Mutating a nanobody against a Ruminococcus dockerin protein

The target is a dockerin domain-containing protein from Ruminococcus sp.

Target sequence: MKLVGGSGENPDNPDNPDIKPTLLGDVTLDGVVDVRDVTMLNQYIVKMTDFDDQQLANGDIIKDSKVDLKDLGQLKKYIIKLIDSLG

Starting nanobody, numbered sequentially along the chain: QVQLQESGGGLVQAGGSLRLSCAASGTPVRDYGMGWYRQAPGKERELVAGIDILGRTKYADSVKSRFTISRDNAKNTVYLQMNSLKPEDTAVYYCAAGDPFYPGLFYWGQGTQVTVSS

Predicted starting complex, target first:
Amino acid sequence: MKLVGGSGENPDNPDNPDIKPTLLGDVTLDGVVDVRDVTMLNQYIVKMTDFDDQQLANGDIIKDSKVDLKDLGQLKKYIIKLIDSLG
Amino acid sequence: QVQLQESGGGLVQAGGSLRLSCAASGTPVRDYGMGWYRQAPGKERELVAGIDILGRTKYADSVKSRFTISRDNAKNTVYLQMNSLKPEDTAVYYCAAGDPFYPGLFYWGQGTQVTVSS
Repeated sequence: MKLVGGSGENPDNPDNPDIKPTLLGDVTLDGVVDVRDVTMLNQYIVKMTDFDDQQLANGDIIKDSKVDLKDLGQLKKYIIKLIDSLG
Repeated sequence: QVQLQESGGGLVQAGGSLRLSCAASGTPVRDYGMGWYRQAPGKERELVAGIDILGRTKYADSVKSRFTISRDNAKNTVYLQMNSLKPEDTAVYYCAAGDPFYPGLFYWGQGTQVTVSS
């Protein structure tokens, strides 16, 4: 059996290596990154909602295969213009 | 600041139904993640049902298929329809709104008692 280098690794998708982000930070999947994405990410972090694979890919801003408070921190900085880009 | 008022609790026989309402004021509920939590005596508060800002819902396993959370943005109200009630559902039920910006910051109603007799 031949091992393929991308198998089981996808830094942009914590649970599915074949799914790429459509837009980093866009966890509402509406094509823009704004304050509603902060609100949606909060709801995920406090376990009030679940994310599908695309939301997880878009929410993994730090690219550490997790969607958590580190990603929220970057998103907030972007929204208030402390940084110019997420990726 | 959002203010929440629950209603619709009471005493009901096992197998019966109740509908809880959570009227919100101060800001539109559509901008908040909303949830129903419950706390029985001697137990920790637990999430029963949540509804996110996209309208998608999540339920505790213990209430799945029996309870339905919904939101009426025009009435600024969140509901919990509770069917096939069991004595184990007896608790104080709280409506909660998650702060749109700060995770872990929640706004709570005063709670409404639900008592299910066998």

All structures and all gains or losses in binding described here are computed, and none has been checked by experiment.

Step 1 applies I51F+L54A+P103Y to the nanobody. In CDR2, Ile51 grazes the target's Met48 and Leu54 rests on its Thr28 and Met40; in CDR3, Pro103 lies against target Asn42 and Leu72. Predicted affinity falls sharply, and the starting design remains the parent sequence. The variant cannot be placed reliably on the target, so its contacts are unknown. Shortening Leu54 may cost hydrophobic contact, but the three mutations cannot be judged separately.

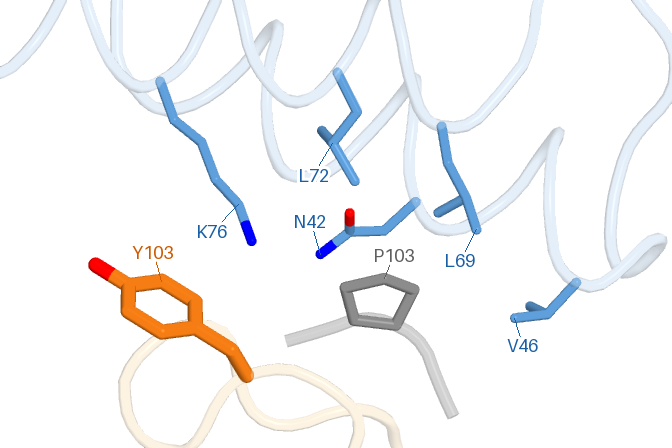
P103Y overlaid on the parent pose near target Asn42, Val46, Leu69, Leu72 and Lys76, with the old side chain gray, the new one orange and target residues blue. In every panel, a dashed line is a polar contact in that particular model; some don't hold up in repeat predictions, and the text doesn't count them.

Step 2, G33F+G50W, puts aromatic rings on two binder glycines. Gly33 in CDR1 lightly touches target Gln43 and Met48, and Gly50 in CDR2 also brushes Met48. The variant is far inferior by the score and is discarded. No dependable complex emerges, possibly because the glycines leave space for the target's Met48 that the rings would fill.

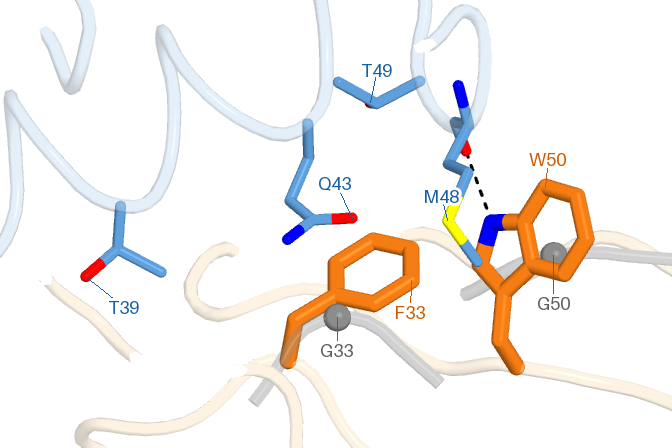
G33F+G50W beside target Thr39, Gln43, Met48 and Thr49.

Step 3 makes I51L+I53E+P103T. Besides revisiting Ile51 and Pro103, it changes Ile53 in CDR2, which nestles among target Arg36, Thr39, Met40 and Gln43 and forms a backbone hydrogen bond to Gln43. This set comes out far behind in the prediction, with no credible binding geometry. Although glutamate might pair with Arg36, burying its charge beside Met40 could be costly.

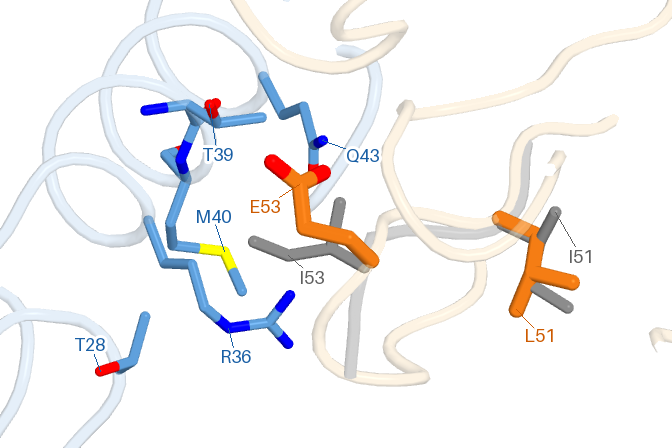
I51L+I53E overlaid on the parent pose, with target Thr28, Arg36, Thr39, Met40 and Gln43.

Step 4, G33E+I53T, alters the glycine near target Gln43 and Met48 along with the isoleucine on the helix bearing Thr39 and Met40. The pair is expected to hurt badly, and the model leaves the binding mode unresolved. Glutamate may crowd position 33, while threonine offers the helix less nonpolar surface than isoleucine.

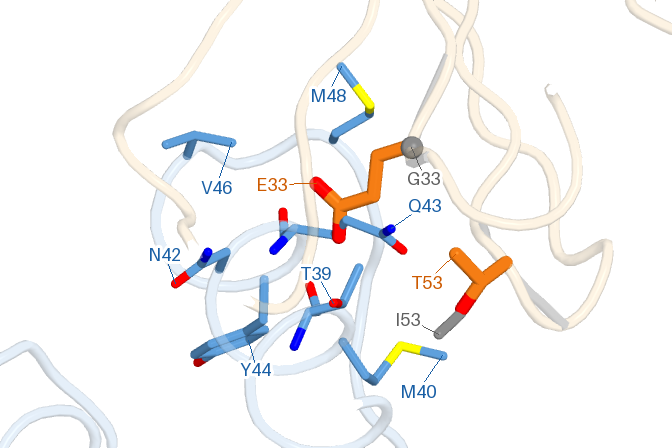
G33E+I53T superimposed on the parent pose near target Thr39, Met40, Gln43 and Met48.

Step 5 introduces D52N+P103Y+L105K. The binder's Asp52, in CDR2, contacts target Met40 and Thr49 and hydrogen-bonds to the latter. Pro103 sits against target Asn42 and Leu72, while Leu105, also in CDR3, has no lasting contact. Predicted affinity rises, and this variant becomes the parent sequence.

Asn52 keeps the aspartate's contacts, and Lys105 finds no steady partner. Tyr103 now spreads across target Ile45, Val46, Leu69 and Leu72. An aromatic ring suits this hydrophobic patch between helices and is a plausible source of the gain, although the two charge changes may also contribute. P103Y was also present in step 1, which suggests that its companions caused that loss.

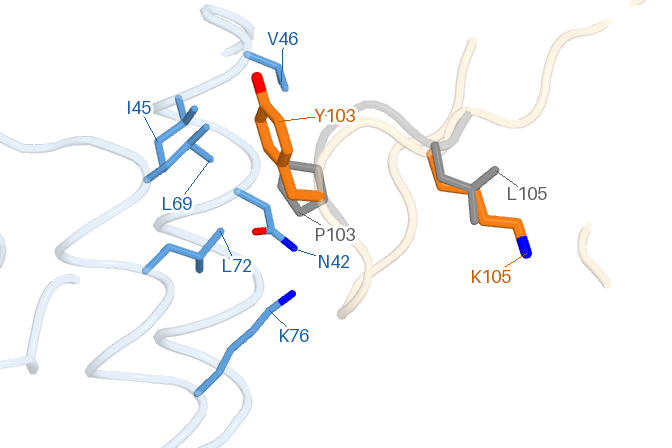
P103Y+L105K with target Asn42, Ile45, Val46, Leu69, Leu72 and Lys76.

Step 6 tests N52D+R56M in CDR2. Asn52 touches target Met40 and Thr49, and Arg56 forms a salt bridge with the target's own Asp52 and a hydrogen bond to its Gln55. The change is predicted to diminish binding and is not kept. Binder position 52 retains its contacts and Tyr103 adds one with target Asn42, but Met56 has no stable partner. The cost may lie in losing the arginine's interactions with little in return, in restoring negative charge near an acidic stretch of the target, or in both.

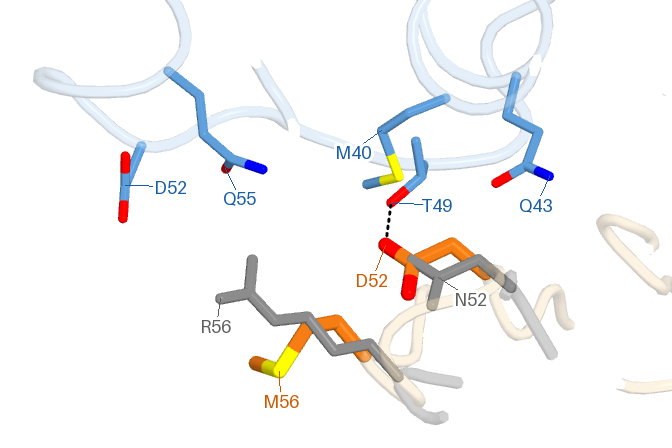
N52D+R56M near target Met40, Gln43, Thr49, Asp52 and Gln55.

Step 7 is K58F+Y103L+G104V. Lys58 in CDR2 lies along a target loop, hydrogen-bonding to the Lys47 backbone, touching Thr49 and forming a salt bridge with Asp50. Tyr103 covers the hydrophobic patch, and Gly104 skims target Val46. Predicted affinity falls steeply, and no trustworthy pose is found. Phenylalanine can make neither of the lysine's polar interactions, which may explain part of the loss.

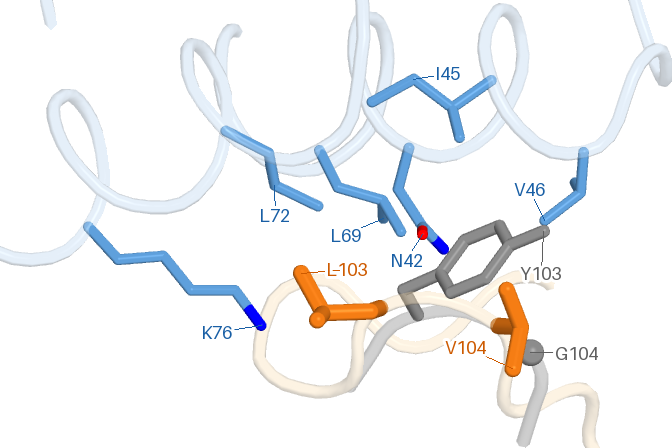
Y103L+G104V with target Asn42, Ile45, Val46, Leu69, Leu72 and Lys76.

Step 8 combines G33F+I53N+Y103M. In the parent sequence, Gly33 borders target Gln43 and Met48, Ile53 leans on Arg36, Thr39 and Met40, and Tyr103 occupies the hydrophobic patch. By the score, the result is greatly inferior. Its contacts cannot be assigned, but added bulk at 33, polarity at 53 and the missing ring at 103 are all possible causes.

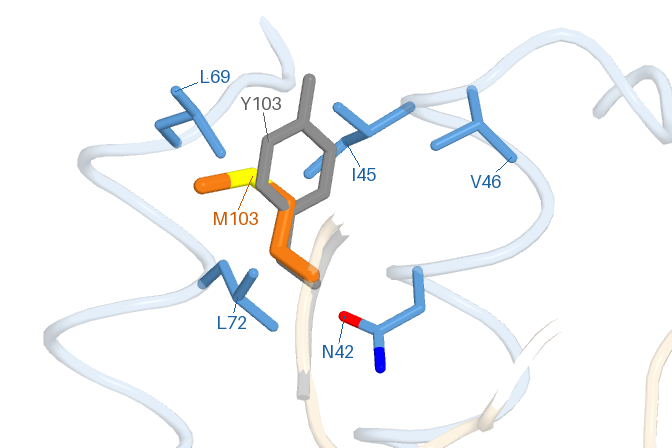
Y103M laid over the parent pose, with target Asn42, Ile45, Val46, Leu69 and Leu72.

Step 9, G33D+Y102F, changes two binder residues that make only glancing contact: Gly33 with target Gln43 and Met48, and Tyr102 in CDR3 with target Asn42 and Lys76. The pair is predicted to diminish binding severely and yields no reliable complex. Since Y102F removes only a hydroxyl, a carboxylate confined at position 33 is the likelier cause, though neither mutation is tested alone.

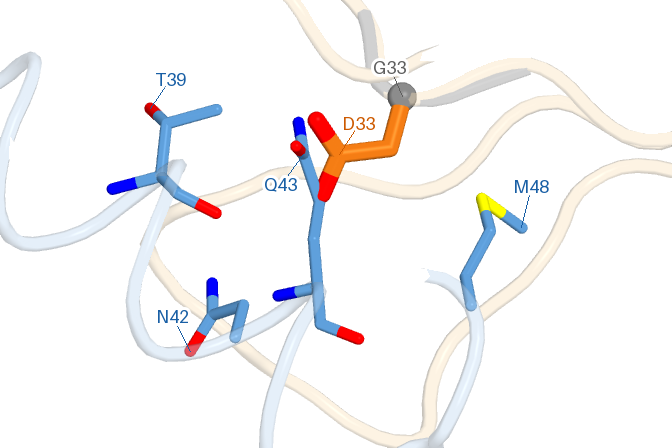
G33D overlaid on the parent pose beside target Thr39, Asn42, Gln43 and Met48.

Step 10 makes G33Y+G50Q+Y103F, replacing two glycines next to target Met48 and the tyrosine on target Ile45, Val46, Leu69 and Leu72. In the prediction it comes out far behind, with its placement uncertain. Phenylalanine preserves the ring at 103, so crowding at the former glycines seems the more natural explanation.

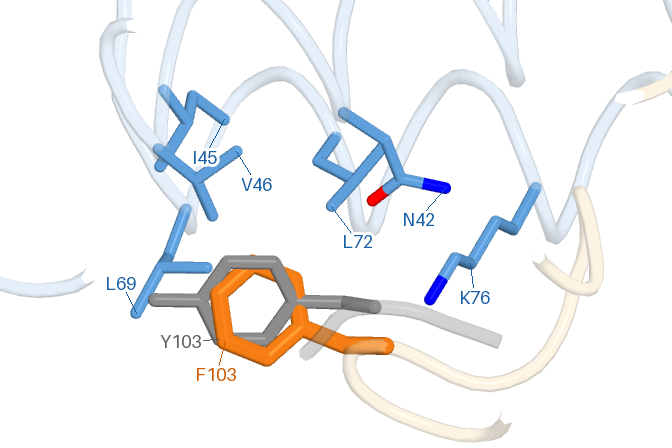
Y103F among target Asn42, Ile45, Val46, Leu69, Leu72 and Lys76.

Step 11 is P100E+Y103L. Pro100 in CDR3 rests on target Thr39, and its backbone hydrogen-bonds to Thr39 and Asn42; Tyr103 lies on the hydrophobic patch. These mutations are expected to hurt greatly, and no convincing pose results. Proline restricts backbone rotation, so replacing it may loosen the loop that presents those hydrogen bonds, while leucine may cover less of the patch.

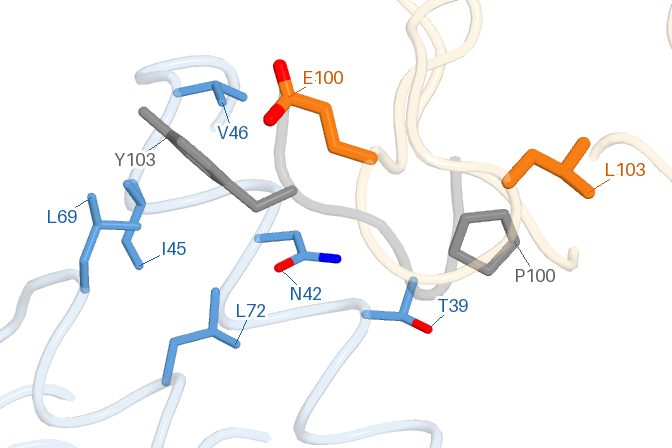
P100E+Y103L superimposed on the parent pose, with target Thr39, Asn42, Ile45, Val46, Leu69 and Leu72.

Step 12, G35F+P100Y, changes Gly35 in CDR1, which just reaches target Met48, and the proline bonded to target Thr39 and Asn42. There is a large fall in predicted affinity. Without a dependable structure the cause is open, but a ring could obstruct Met48, and tyrosine lacks proline's backbone constraint just as glutamate does.

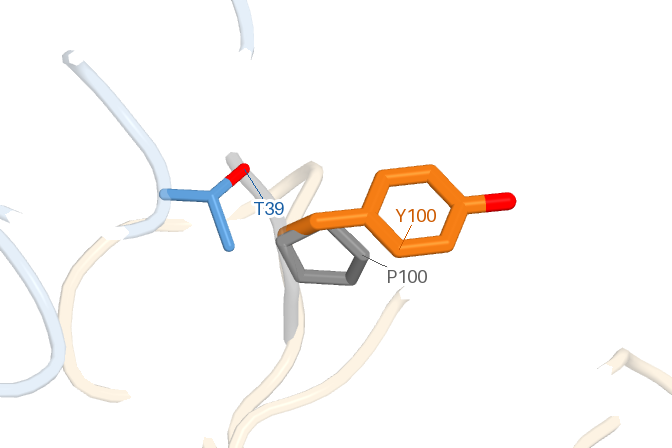
P100Y laid over the parent pose next to target Thr39.

Step 13 applies K58Y+F101Q+Y103L. Lys58 pairs with target Asp50, and Tyr103 covers the hydrophobic patch. Phe101 in CDR3 lies against target Val38 and Lys76, with backbone hydrogen bonds to Asn42 and Lys76. The variant is much inferior by the score and has no well-defined binding mode. Giving up a salt bridge and two aromatic contacts together probably weakens several parts of the interface.

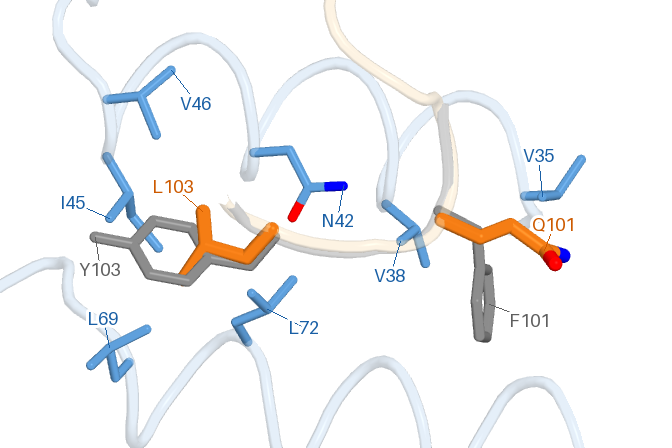
F101Q+Y103L with target Val35, Val38, Asn42, Ile45, Val46, Leu69 and Leu72.

Step 14 makes R56G+G98L. Arg56 engages target Asp52 and Gln55, whereas Gly98 in CDR3 has no persistent contact. The variant comes out ahead in the prediction and becomes the parent sequence, carrying the step 5 mutations with it.

Leu98 fits against target Asn42, Gln43, Val46 and Met48, and Gly56 only brushes Thr49. Elsewhere in the binder, Lys58 gains contact with target Met48, and Ile53 loses its backbone hydrogen bond to Gln43. Leucine plausibly fills a gap where the target's helix meets its loop, burying enough nonpolar surface to outweigh the lost polar interactions. Glycine may also let CDR2 settle differently, so the credit belongs to the pair.

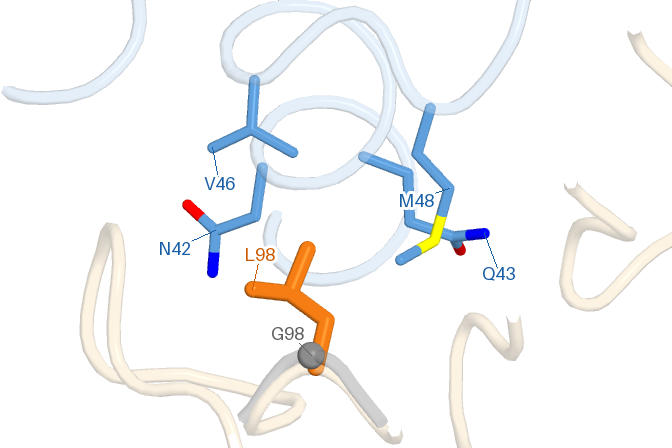
G98L with target Asn42, Gln43, Val46 and Met48.

Step 15 tests G33A+Y103A+G104H. Gly33 lightly meets target Gln43 and Met48, Tyr103 spans the hydrophobic patch, and Gly104 skims target Val46. Predicted affinity falls a long way, and the parent sequence stands. Ala33 presses on Gln43 and His104 still only skims Val46, while Ala103 makes faint contact with target Asn42, Leu72 and Lys76. The binder's framework Tyr37 also loses contact with Met48. Uncovering the patch is a likely cost, and even a methyl group at 33 may shift the fit.

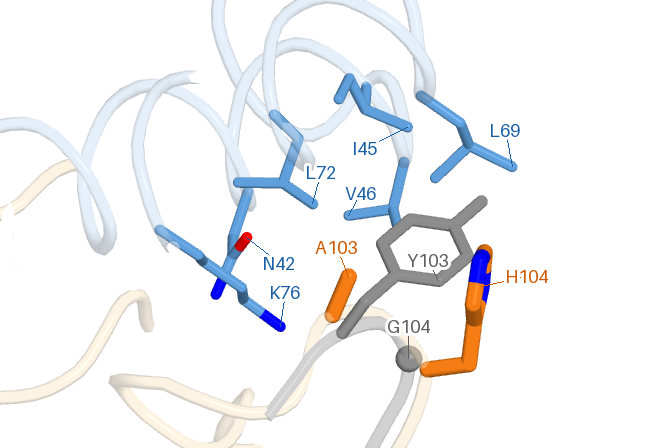
Y103A+G104H beside target Asn42, Ile45, Val46, Leu69, Leu72 and Lys76.

Step 16 is I53T+L54F+L98G. Ile53 contacts target Arg36, Thr39 and Met40, Leu54 contacts Thr28 and Met40, and Leu98 sits among Asn42, Gln43, Val46 and Met48. The combination is predicted to diminish binding greatly, and the model cannot settle on a complex. Removing Leu98 presumably reopens the gap, while the CDR2 mutations may spoil the fit around target Met40.

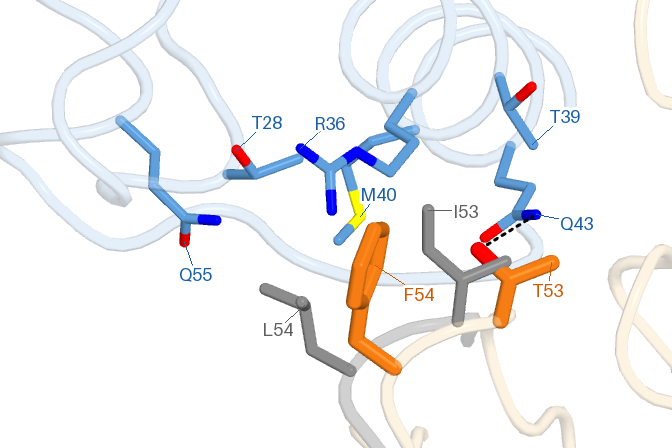
I53T+L54F near target Thr28, Arg36, Thr39, Met40, Gln43 and Gln55.

Step 17, G33V+I51S, changes two binder residues that graze target Gln43, with Gly33 also close to Met48. The variant comes out far behind in the prediction. Val33 now packs against both, Ser51 makes a backbone hydrogen bond to Gln43, and binder Leu47 reaches Met48, but Asn52 loses its packing against target Thr49. These contacts do not readily explain so large a loss; valine may wedge the surfaces out of register.

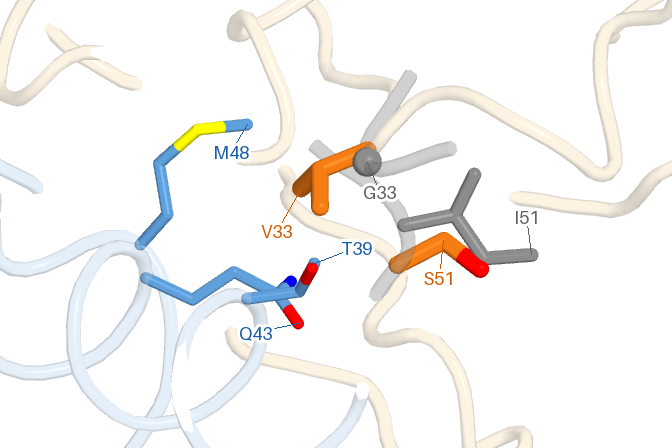
G33V+I51S with target Thr39, Gln43 and Met48.

The best design is the parent sequence from step 14, which carries D52N+R56G+G98L+P103Y+L105K. It is far superior to the starting nanobody by the score, and its interface is modelled with confidence.

Final sequence: QVQLQESGGGLVQAGGSLRLSCAASGTPVRDYGMGWYRQAPGKERELVAGINILGGTKYADSVKSRFTISRDNAKNTVYLQMNSLKPEDTAVYYCAALDPFYYGKFYWGQGTQVTVSS

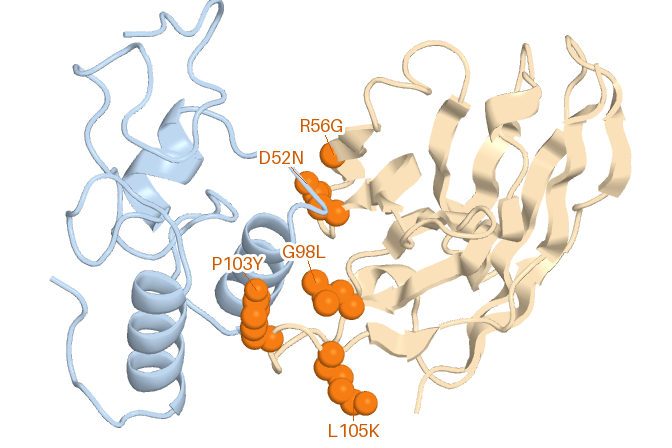
The final complex, with the target pale blue, the binder pale orange and side chains that differ from the start as orange spheres.

For this target, the predictions favor a CDR3 that lays nonpolar side chains along the helices: leucine at 98 beside target Val46 and Met48, tyrosine at 103 over Ile45, Val46, Leu69 and Leu72, and phenylalanines at 101, against Val38 and Lys76, and at 106, against Val46. Proline at 100 supplies backbone hydrogen bonds to target Thr39 and Asn42. In CDR2, they favor aliphatic Ile53 and Leu54 around target Met40, a small polar residue at 52 bonding to Thr49, and a positive Lys58 paired with Asp50. Framework Tyr37 helps enclose target Met48, and the binder's Arg56 is dispensable, at least alongside Leu98.

The predictions disfavor adding side chains to binder glycines 33, 35 and 50, making position 53 polar, and replacing Lys58, Pro100, Phe101 or Tyr103. Each of these warnings rests on combined mutations, and the most consistently supported are to leave position 33 as glycine and to keep tyrosine at 103.